The target is Meteorin-like protein: MKATLNWAGVGDALQTSSAPCCPCSDAEVLLAVCTSDFVVRGSIQNVTHAPEQQESTIHLHVSRLYRQKSRVFRPAPEGGGWRGRVATLLECGVRPGRGEFLFTGHMHFGEARLGCAPRFKDFQRMYRDAEERGLNPCEMGTE

The starting binder is a 92-residue helical minibinder: SQMIKFIKEMLPMLYKLYAYAKAGKTKEAEEVNKKLRAKKKKDLAEHLKAGLKGELAIRLEAALLFPPKSAKSAKKMIRFLENLLKDAEAAQ

Modelled complex:
Amino acid sequence: MKATLNWAGVGDALQTSSAPCCPCSDAEVLLAVCTSDFVVRGSIQNVTHAPEQQESTIHLHVSRLYRQKSRVFRPAPEGGGWRGRVATLLECGVRPGRGEFLFTGHMHFGEARLGCAPRFKDFQRMYRDAEERGLNPCEMGTE
Amino acid sequence: SQMIKFIKEMLPMLYKLYAYAKAGKTKEAEEVNKKLRAKKKKDLAEHLKAGLKGELAIRLEAALLFPPKSAKSAKKMIRFLENLLKDAEAAQ
Repeated sequence: MKATLNWAGVGDALQTSSAPCCPCSDAEVLLAVCTSDFVVRGSIQNVTHAPEQQESTIHLHVSRLYRQKSRVFRPAPEGGGWRGRVATLLECGVRPGRGEFLFTGHMHFGEARLGCAPRFKDFQRMYRDAEERGLNPCEMGTE
Repeated sequence: SQMIKFIKEMLPMLYKLYAYAKAGKTKEAEEVNKKLRAKKKKDLAEHLKAGLKGELAIRLEAALLFPPKSAKSAKKMIRFLENLLKDAEAAQ
């Protein structure tokens, strides 16, 4: 049944540490926004799978670029944003879907690897609440 | 607790940093900030070694990773740590 699941359909976020394919908590999302090598708003264009490497590659259209420490995302040839690729575990079963997400993650040996990726509307609501409650230690786009 | 100890040690340094930064005393602010970065590096290592899980541990990790660079960011960190201290004391 895993083949029919995707992040867009269930609104989940991927953990990159010890908890495979679990959504990030609000505190984990805030840490990821503050610490990740890239933080972008965008949508999934396509997902390609490499079973021999146990990986999936998420092809992203980025509508807002908050931070990138490397040139992971480059201007789209057609204009109107950026394009880039991020890797994740094959077992997470990511597939294309509707809507925008906040995509965060780290560079590992020249490869962008996905961290937390909440739905953008959920992130906006959580982030506003965190700012109001003094639970956000940093600003987006700062190091 | 170790978490509460780290927070209570950081806050006075942050109050001083904020005061110097707000007053435009850049050299004095940088001296405090250098000491704060050194303390955060040591405390982060101890915090990660402890292996604590949960929301409070994640919030402390965030605070230990970021030295503030301005009066604005120092004020934001102060508020963050005061809230964390309140929650950490309530959990004891």

The site has two parts. Binder helix 3 rests against a helical patch formed by target A27, E28 and L31. Binder helix 4 follows target E131 to E139, where a helix ends and runs into a loop. All structures and binding outcomes here are computed predictions, not measurements.

## Mutant 1: A91→Q

Binder A91, near the end of helix 4, has no lasting contact with the target. With A91→Q, the complex is predicted to be far less stable than with the starting design, which is the current lead. No reliable pose emerges, and the contacts do not explain the loss.

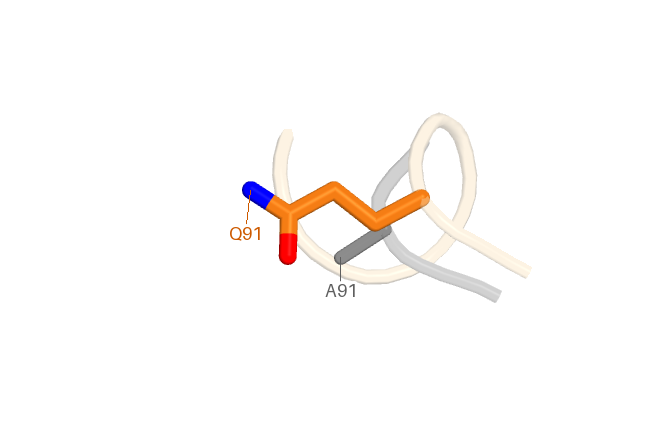
A91→Q is laid onto the lead's pose, old side chain gray and new orange, with no target residue (blue in other close-ups) near enough to draw. In every panel, a dashed line is a polar contact in that particular model; a bond that most other predictions lack is treated as absent in the text.

## Mutant 2: E55→R

Binder E55, in helix 3, only grazes target A27. The predicted effect of E55→R is a large drop in target engagement. The mutant cannot be placed with confidence. Reversing the charge may disturb the edge of the site, though so faint a contact offers little evidence.

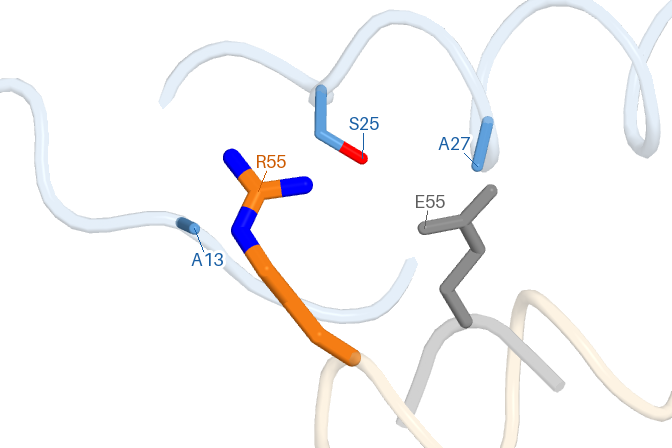
E55→R is shown with target A13, S25 and A27.

## Mutant 3: R79→E

Binder R79, in helix 4, hydrogen-bonds to the backbone of target E132 and lies against G134. The binder carrying R79→E falls far short of the current lead in modelled binding. Its placement is uncertain. A carboxylate is probably unwelcome beside backbone carbonyls and the target's acidic E131 and E132.

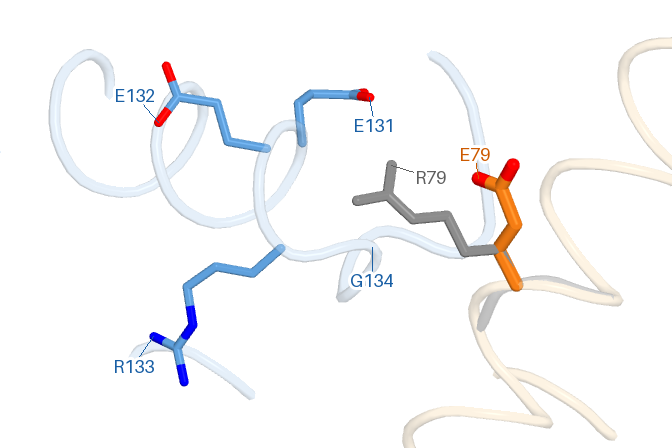
R79→E is laid onto the lead's pose beside target E131, E132, R133 and G134.

## Mutant 4: F80→H

Binder F80, in helix 4, sits against target L135, N136 and P137. The call for F80→H is that predicted binding is sharply down. No dependable complex results. Histidine keeps a ring, but a smaller, more polar one that likely covers this loop poorly.

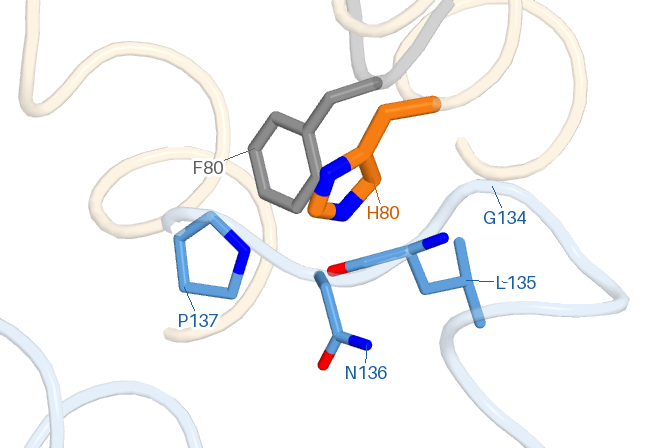
F80→H is shown with target G134, L135, N136 and P137.

## Mutant 5: I58→E

Binder I58, in helix 3, nestles against target A27, E28 and L31. If the binder acquires I58→E, the complex is expected to be much less stable. The pose is unresolved. The replacement plausibly gives up hydrophobic packing while bringing a negative charge next to target E28.

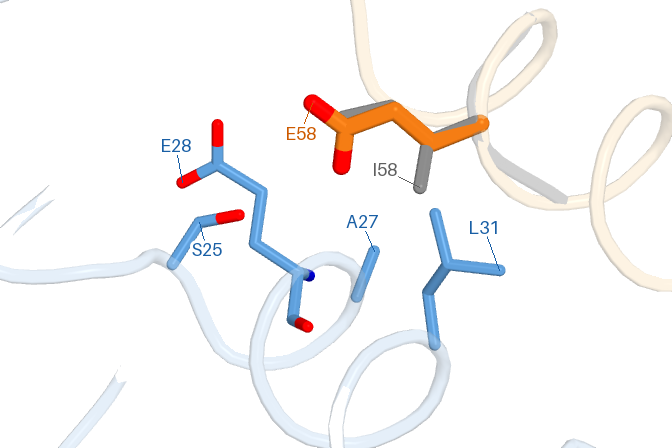
I58→E is laid onto the lead's pose beside target S25, A27, E28 and L31.

## Mutant 6: K72→Y

Binder K72, in helix 4, forms a salt bridge with target E139. After K72→Y, predicted engagement is comparable to that of the current lead, which keeps its lysine. The tyrosine leans against E139, and binder E61 gains contact with target L31. This packing may offset the lost charge pair, or the pair may contribute little.

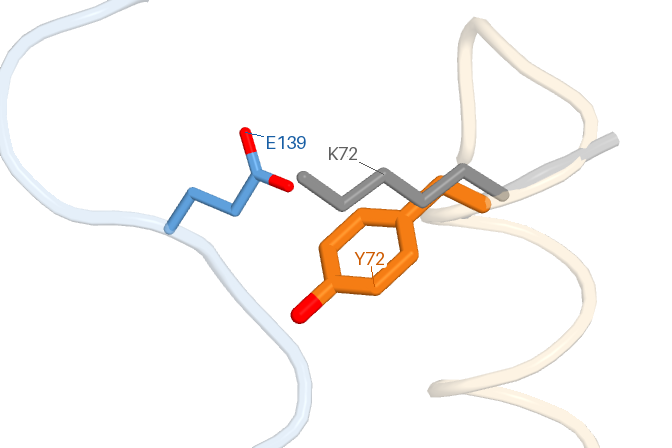
K72→Y is shown with target E139.

## Mutant 7: M77→I

Binder M77, in helix 4, just brushes target P137. Carrying M77→I, the binder is predicted to bind far more weakly than the current lead. There is no trustworthy pose. The light contact does not account for this, although a β-branched side chain might fit poorly where flexible methionine sat.

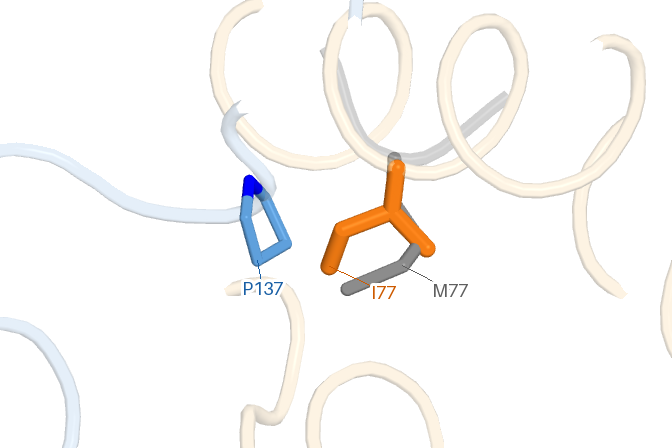
M77→I is shown with target P137.

## Mutant 8: F80→I

The ring of binder F80 covers target L135, N136 and P137. For F80→I, the computed call is a steep fall in binding. No clear docking arrangement appears. Isoleucine is still hydrophobic, which suggests that the loop also needs the size or flat face of phenylalanine.

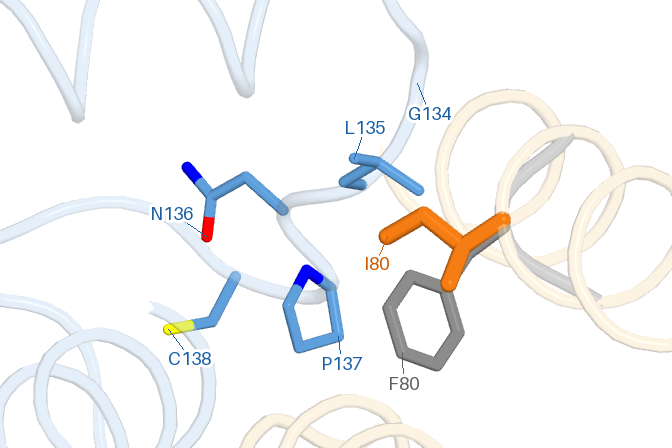
F80→I is laid onto the lead's pose beside target G134 through C138.

## Mutant 9: E61→M

Binder E61, in helix 3, makes marginal contact with target L31. Given E61→M, the modelled complex is far less stable. Its geometry is uncertain. Methionine would seem a natural neighbour for leucine, and the contacts leave this result unexplained.

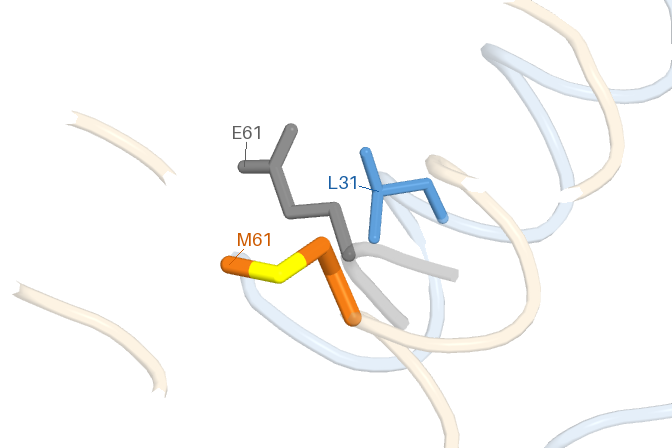
E61→M is shown with target L31.

## Mutant 10: R79→K

Binder R79 donates a hydrogen bond to the target's E132 backbone and touches G134. The predicted effect of R79→K is reduced engagement relative to the current lead. Lysine keeps the positive charge and the G134 contact but loses the hydrogen bond, which may account for the cost in this version of the binder.

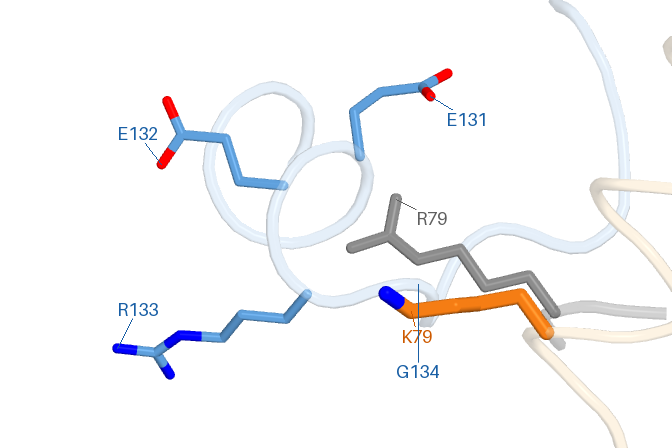
R79→K is shown with target E131, E132, R133 and G134.

## Mutant 11: K76→R

Binder K76, in helix 4, forms a salt bridge with target E131, lies along N136 and P137, and hydrogen-bonds to the C138 backbone. The binder carrying K76→R far outperforms the starting design in predicted binding and becomes the current lead.

Arginine keeps the salt bridge and rests against target P137 and C138, without the C138 hydrogen bond. Binder A62 also gains contact with P137. The longer side chain and its flat guanidinium group may seat the loop more snugly against helices 3 and 4.

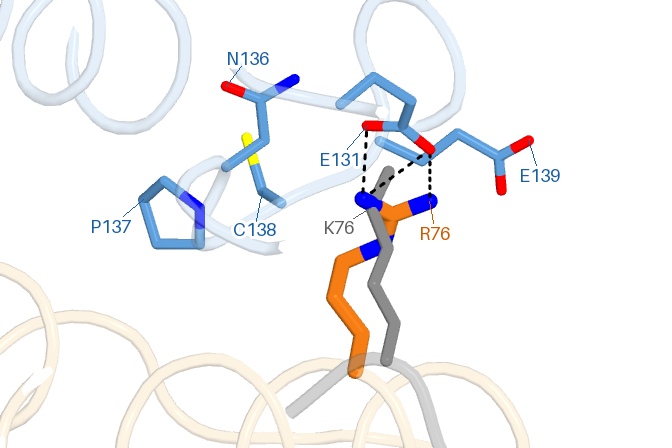
K76→R is shown with target E131, N136, P137, C138 and E139.

## Mutant 12: F80→L

Binder F80, one turn from the new R76, still meets target L135, N136 and P137. The call for F80→L is that predicted binding is far down. The mutant finds no convincing pose. Like isoleucine, leucine probably lacks the broad surface needed to span these residues.

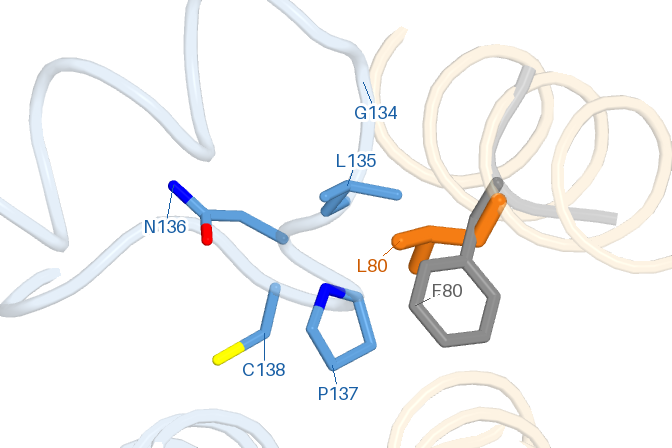
F80→L is laid onto the lead's pose beside target G134 through C138.

## Mutant 13: I58→F

Binder I58 fits against target A27, E28 and L31. Assuming the replacement I58→F, the complex is predicted to be much less stable. Phenylalanine retains those partners and also reaches target T16. Touching more need not mean fitting better, and the ring may be too bulky for close packing between the helices.

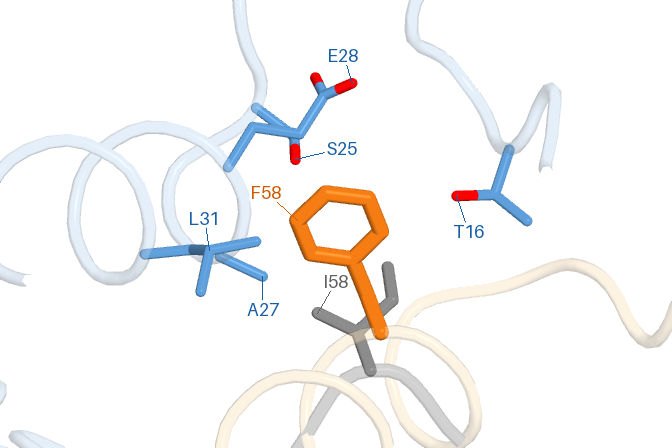
I58→F is shown with target T16, S25, A27, E28 and L31.

## Mutant 14: F66→V

Binder F66, in the loop between helices 3 and 4, contacts target C138 and E143. With F66→V, predicted engagement is greatly improved. This mutant, which also carries R76, becomes the current lead.

Valine settles against target C34 and P137 instead. A compact hydrophobic side chain seems to fit where the target's helical patch and loop meet, linking the two parts of the site in a way the larger ring does not.

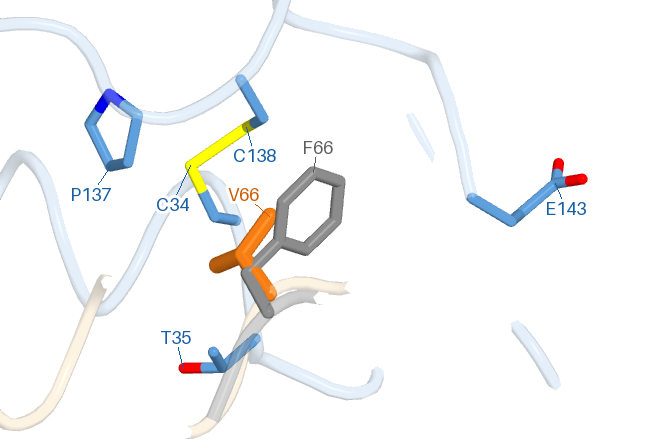
F66→V is shown with target C34, T35, P137, C138 and E143.

## Mutant 15: K41→E

Binder K41, in helix 2, has no persistent target partner. The binder carrying K41→E roughly matches the current lead in modelled binding, and the replacement is not kept. Glutamate finds no partner either, so the charge reversal is probably too remote to matter.

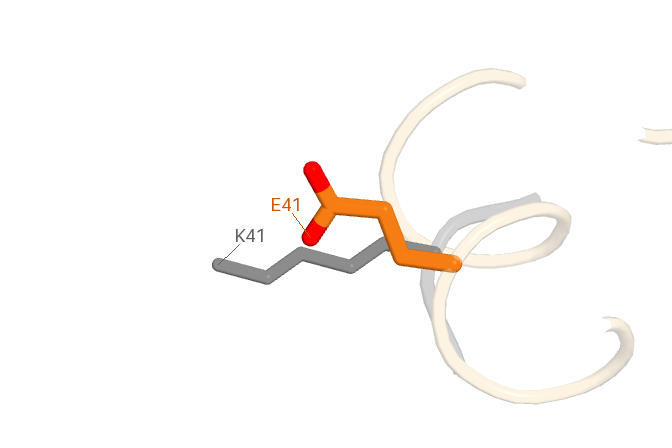
K41→E is shown with no target residue near enough to draw.

## Mutant 16: K16→Q

Binder K16, in helix 1, makes no regular contact with the target. The call for K16→Q is that predicted binding is flat, and the current lead stands. Glutamine also stays clear of the target, suggesting that this charge adds little to the interface.

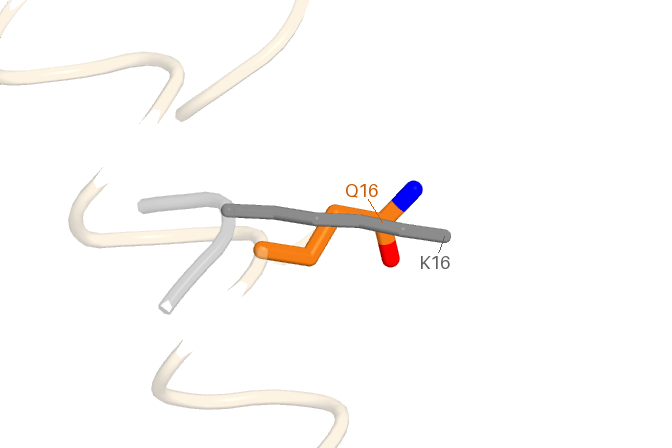
K16→Q is shown with no target residue within drawing range.

## Mutant 17: I58→Q

In the current lead, binder I58 still rests on target A27, E28 and L31. If it takes on I58→Q, the complex is expected to be far less stable. Glutamine keeps A27 and E28 and hydrogen-bonds to target S25, but loses L31. Binder L65 shifts from target T35 to L31. The new polar bond apparently cannot make up for isoleucine's hydrophobic fit.

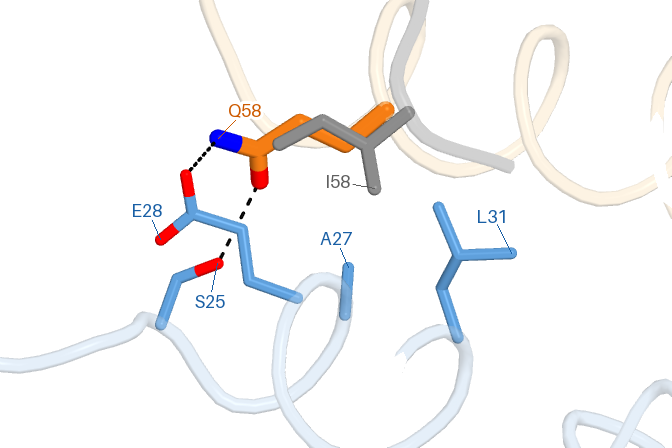
I58→Q is shown with target S25, A27, E28 and L31.

## Mutant 18: F80→I

Binder F80 lies over target L135, N136 and P137, now with binder R76 and V66 in place. The predicted effect of F80→I in this setting is again greatly reduced engagement. No reliable pose is found, so the gains elsewhere do not appear to relieve the need for the phenyl ring.

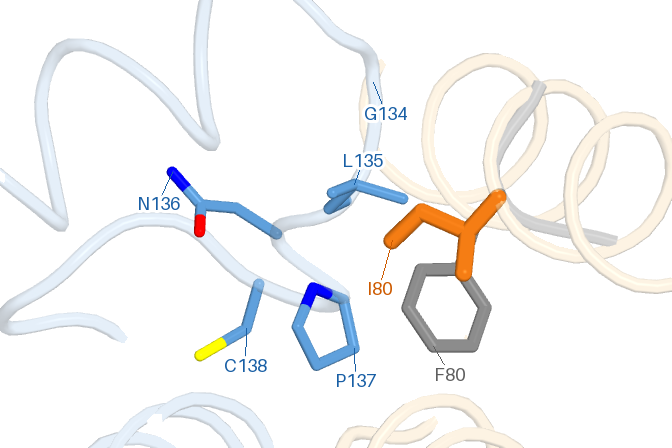
F80→I is laid onto the lead's pose beside target G134 through C138.

## Mutant 19: R79→H

Binder R79 retains its hydrogen bond to the target's E132 backbone and its contact with G134. Carrying R79→H, the binder about equals the current lead in predicted binding, and arginine stays. Histidine loses the hydrogen bond and only skims G134, so that bond looks dispensable here. Binder R76 and V66, absent when lysine and glutamate were tried, may cushion the loss, but no mutant separates this from histidine's own chemistry.

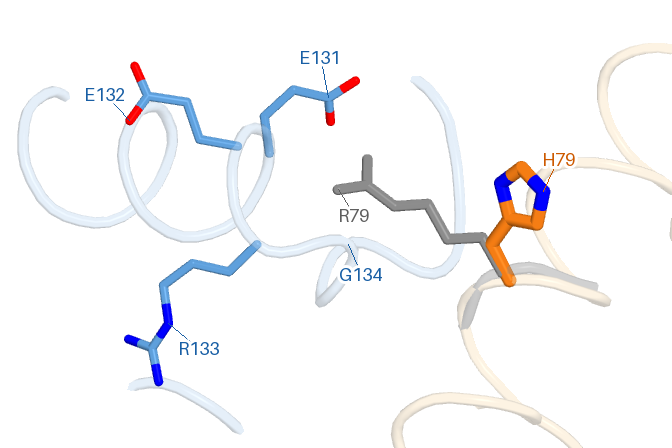
R79→H is shown with target E131, E132, R133 and G134.

## The final design

The best design is mutant 14, which carries K76→R and F66→V and is predicted to bind far better than the start.

Its sequence is: SQMIKFIKEMLPMLYKLYAYAKAGKTKEAEEVNKKLRAKKKKDLAEHLKAGLKGELAIRLEAALLVPPKSAKSAKRMIRFLENLLKDAEAAQ

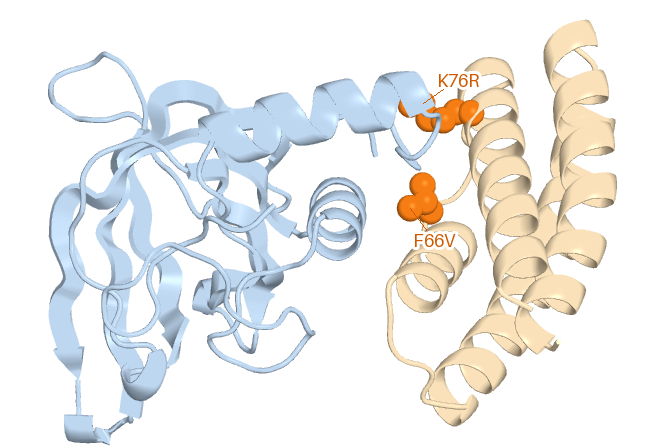
The whole final complex is shown with the target pale blue, the binder pale orange and the side chains that differ from the start as orange spheres.

## What this target wants

The predictions favor a binder that surrounds target P137 while holding the neighbouring helical patch. Along the target loop, they favor phenylalanine at binder position 80 and arginine over lysine at 76, where it pairs with target E131 and, in the final model, hydrogen-bonds to the N136 backbone. Valine suits binder position 66, between target C34 and P137, and isoleucine suits 58, against target A27, E28 and L31.

Binder A62 and M77 add packing around target P137, while binder R79 and N83 hydrogen-bond to the target backbone from E132 to G134. There is some latitude at the edges: tyrosine is tolerated at binder 72 in the starting design, and histidine at 79 in the final one. The replacements at binder 16 and 41 make little difference.

The predictions disfavor histidine or aliphatic substitutes for binder F80, polar or bulky aromatic residues at 58, and phenylalanine at 66. At 79, glutamate is strongly disfavored and lysine less so. They also argue against E55→R, E61→M, M77→I and A91→Q, so a position with little or no target contact is not necessarily free to change.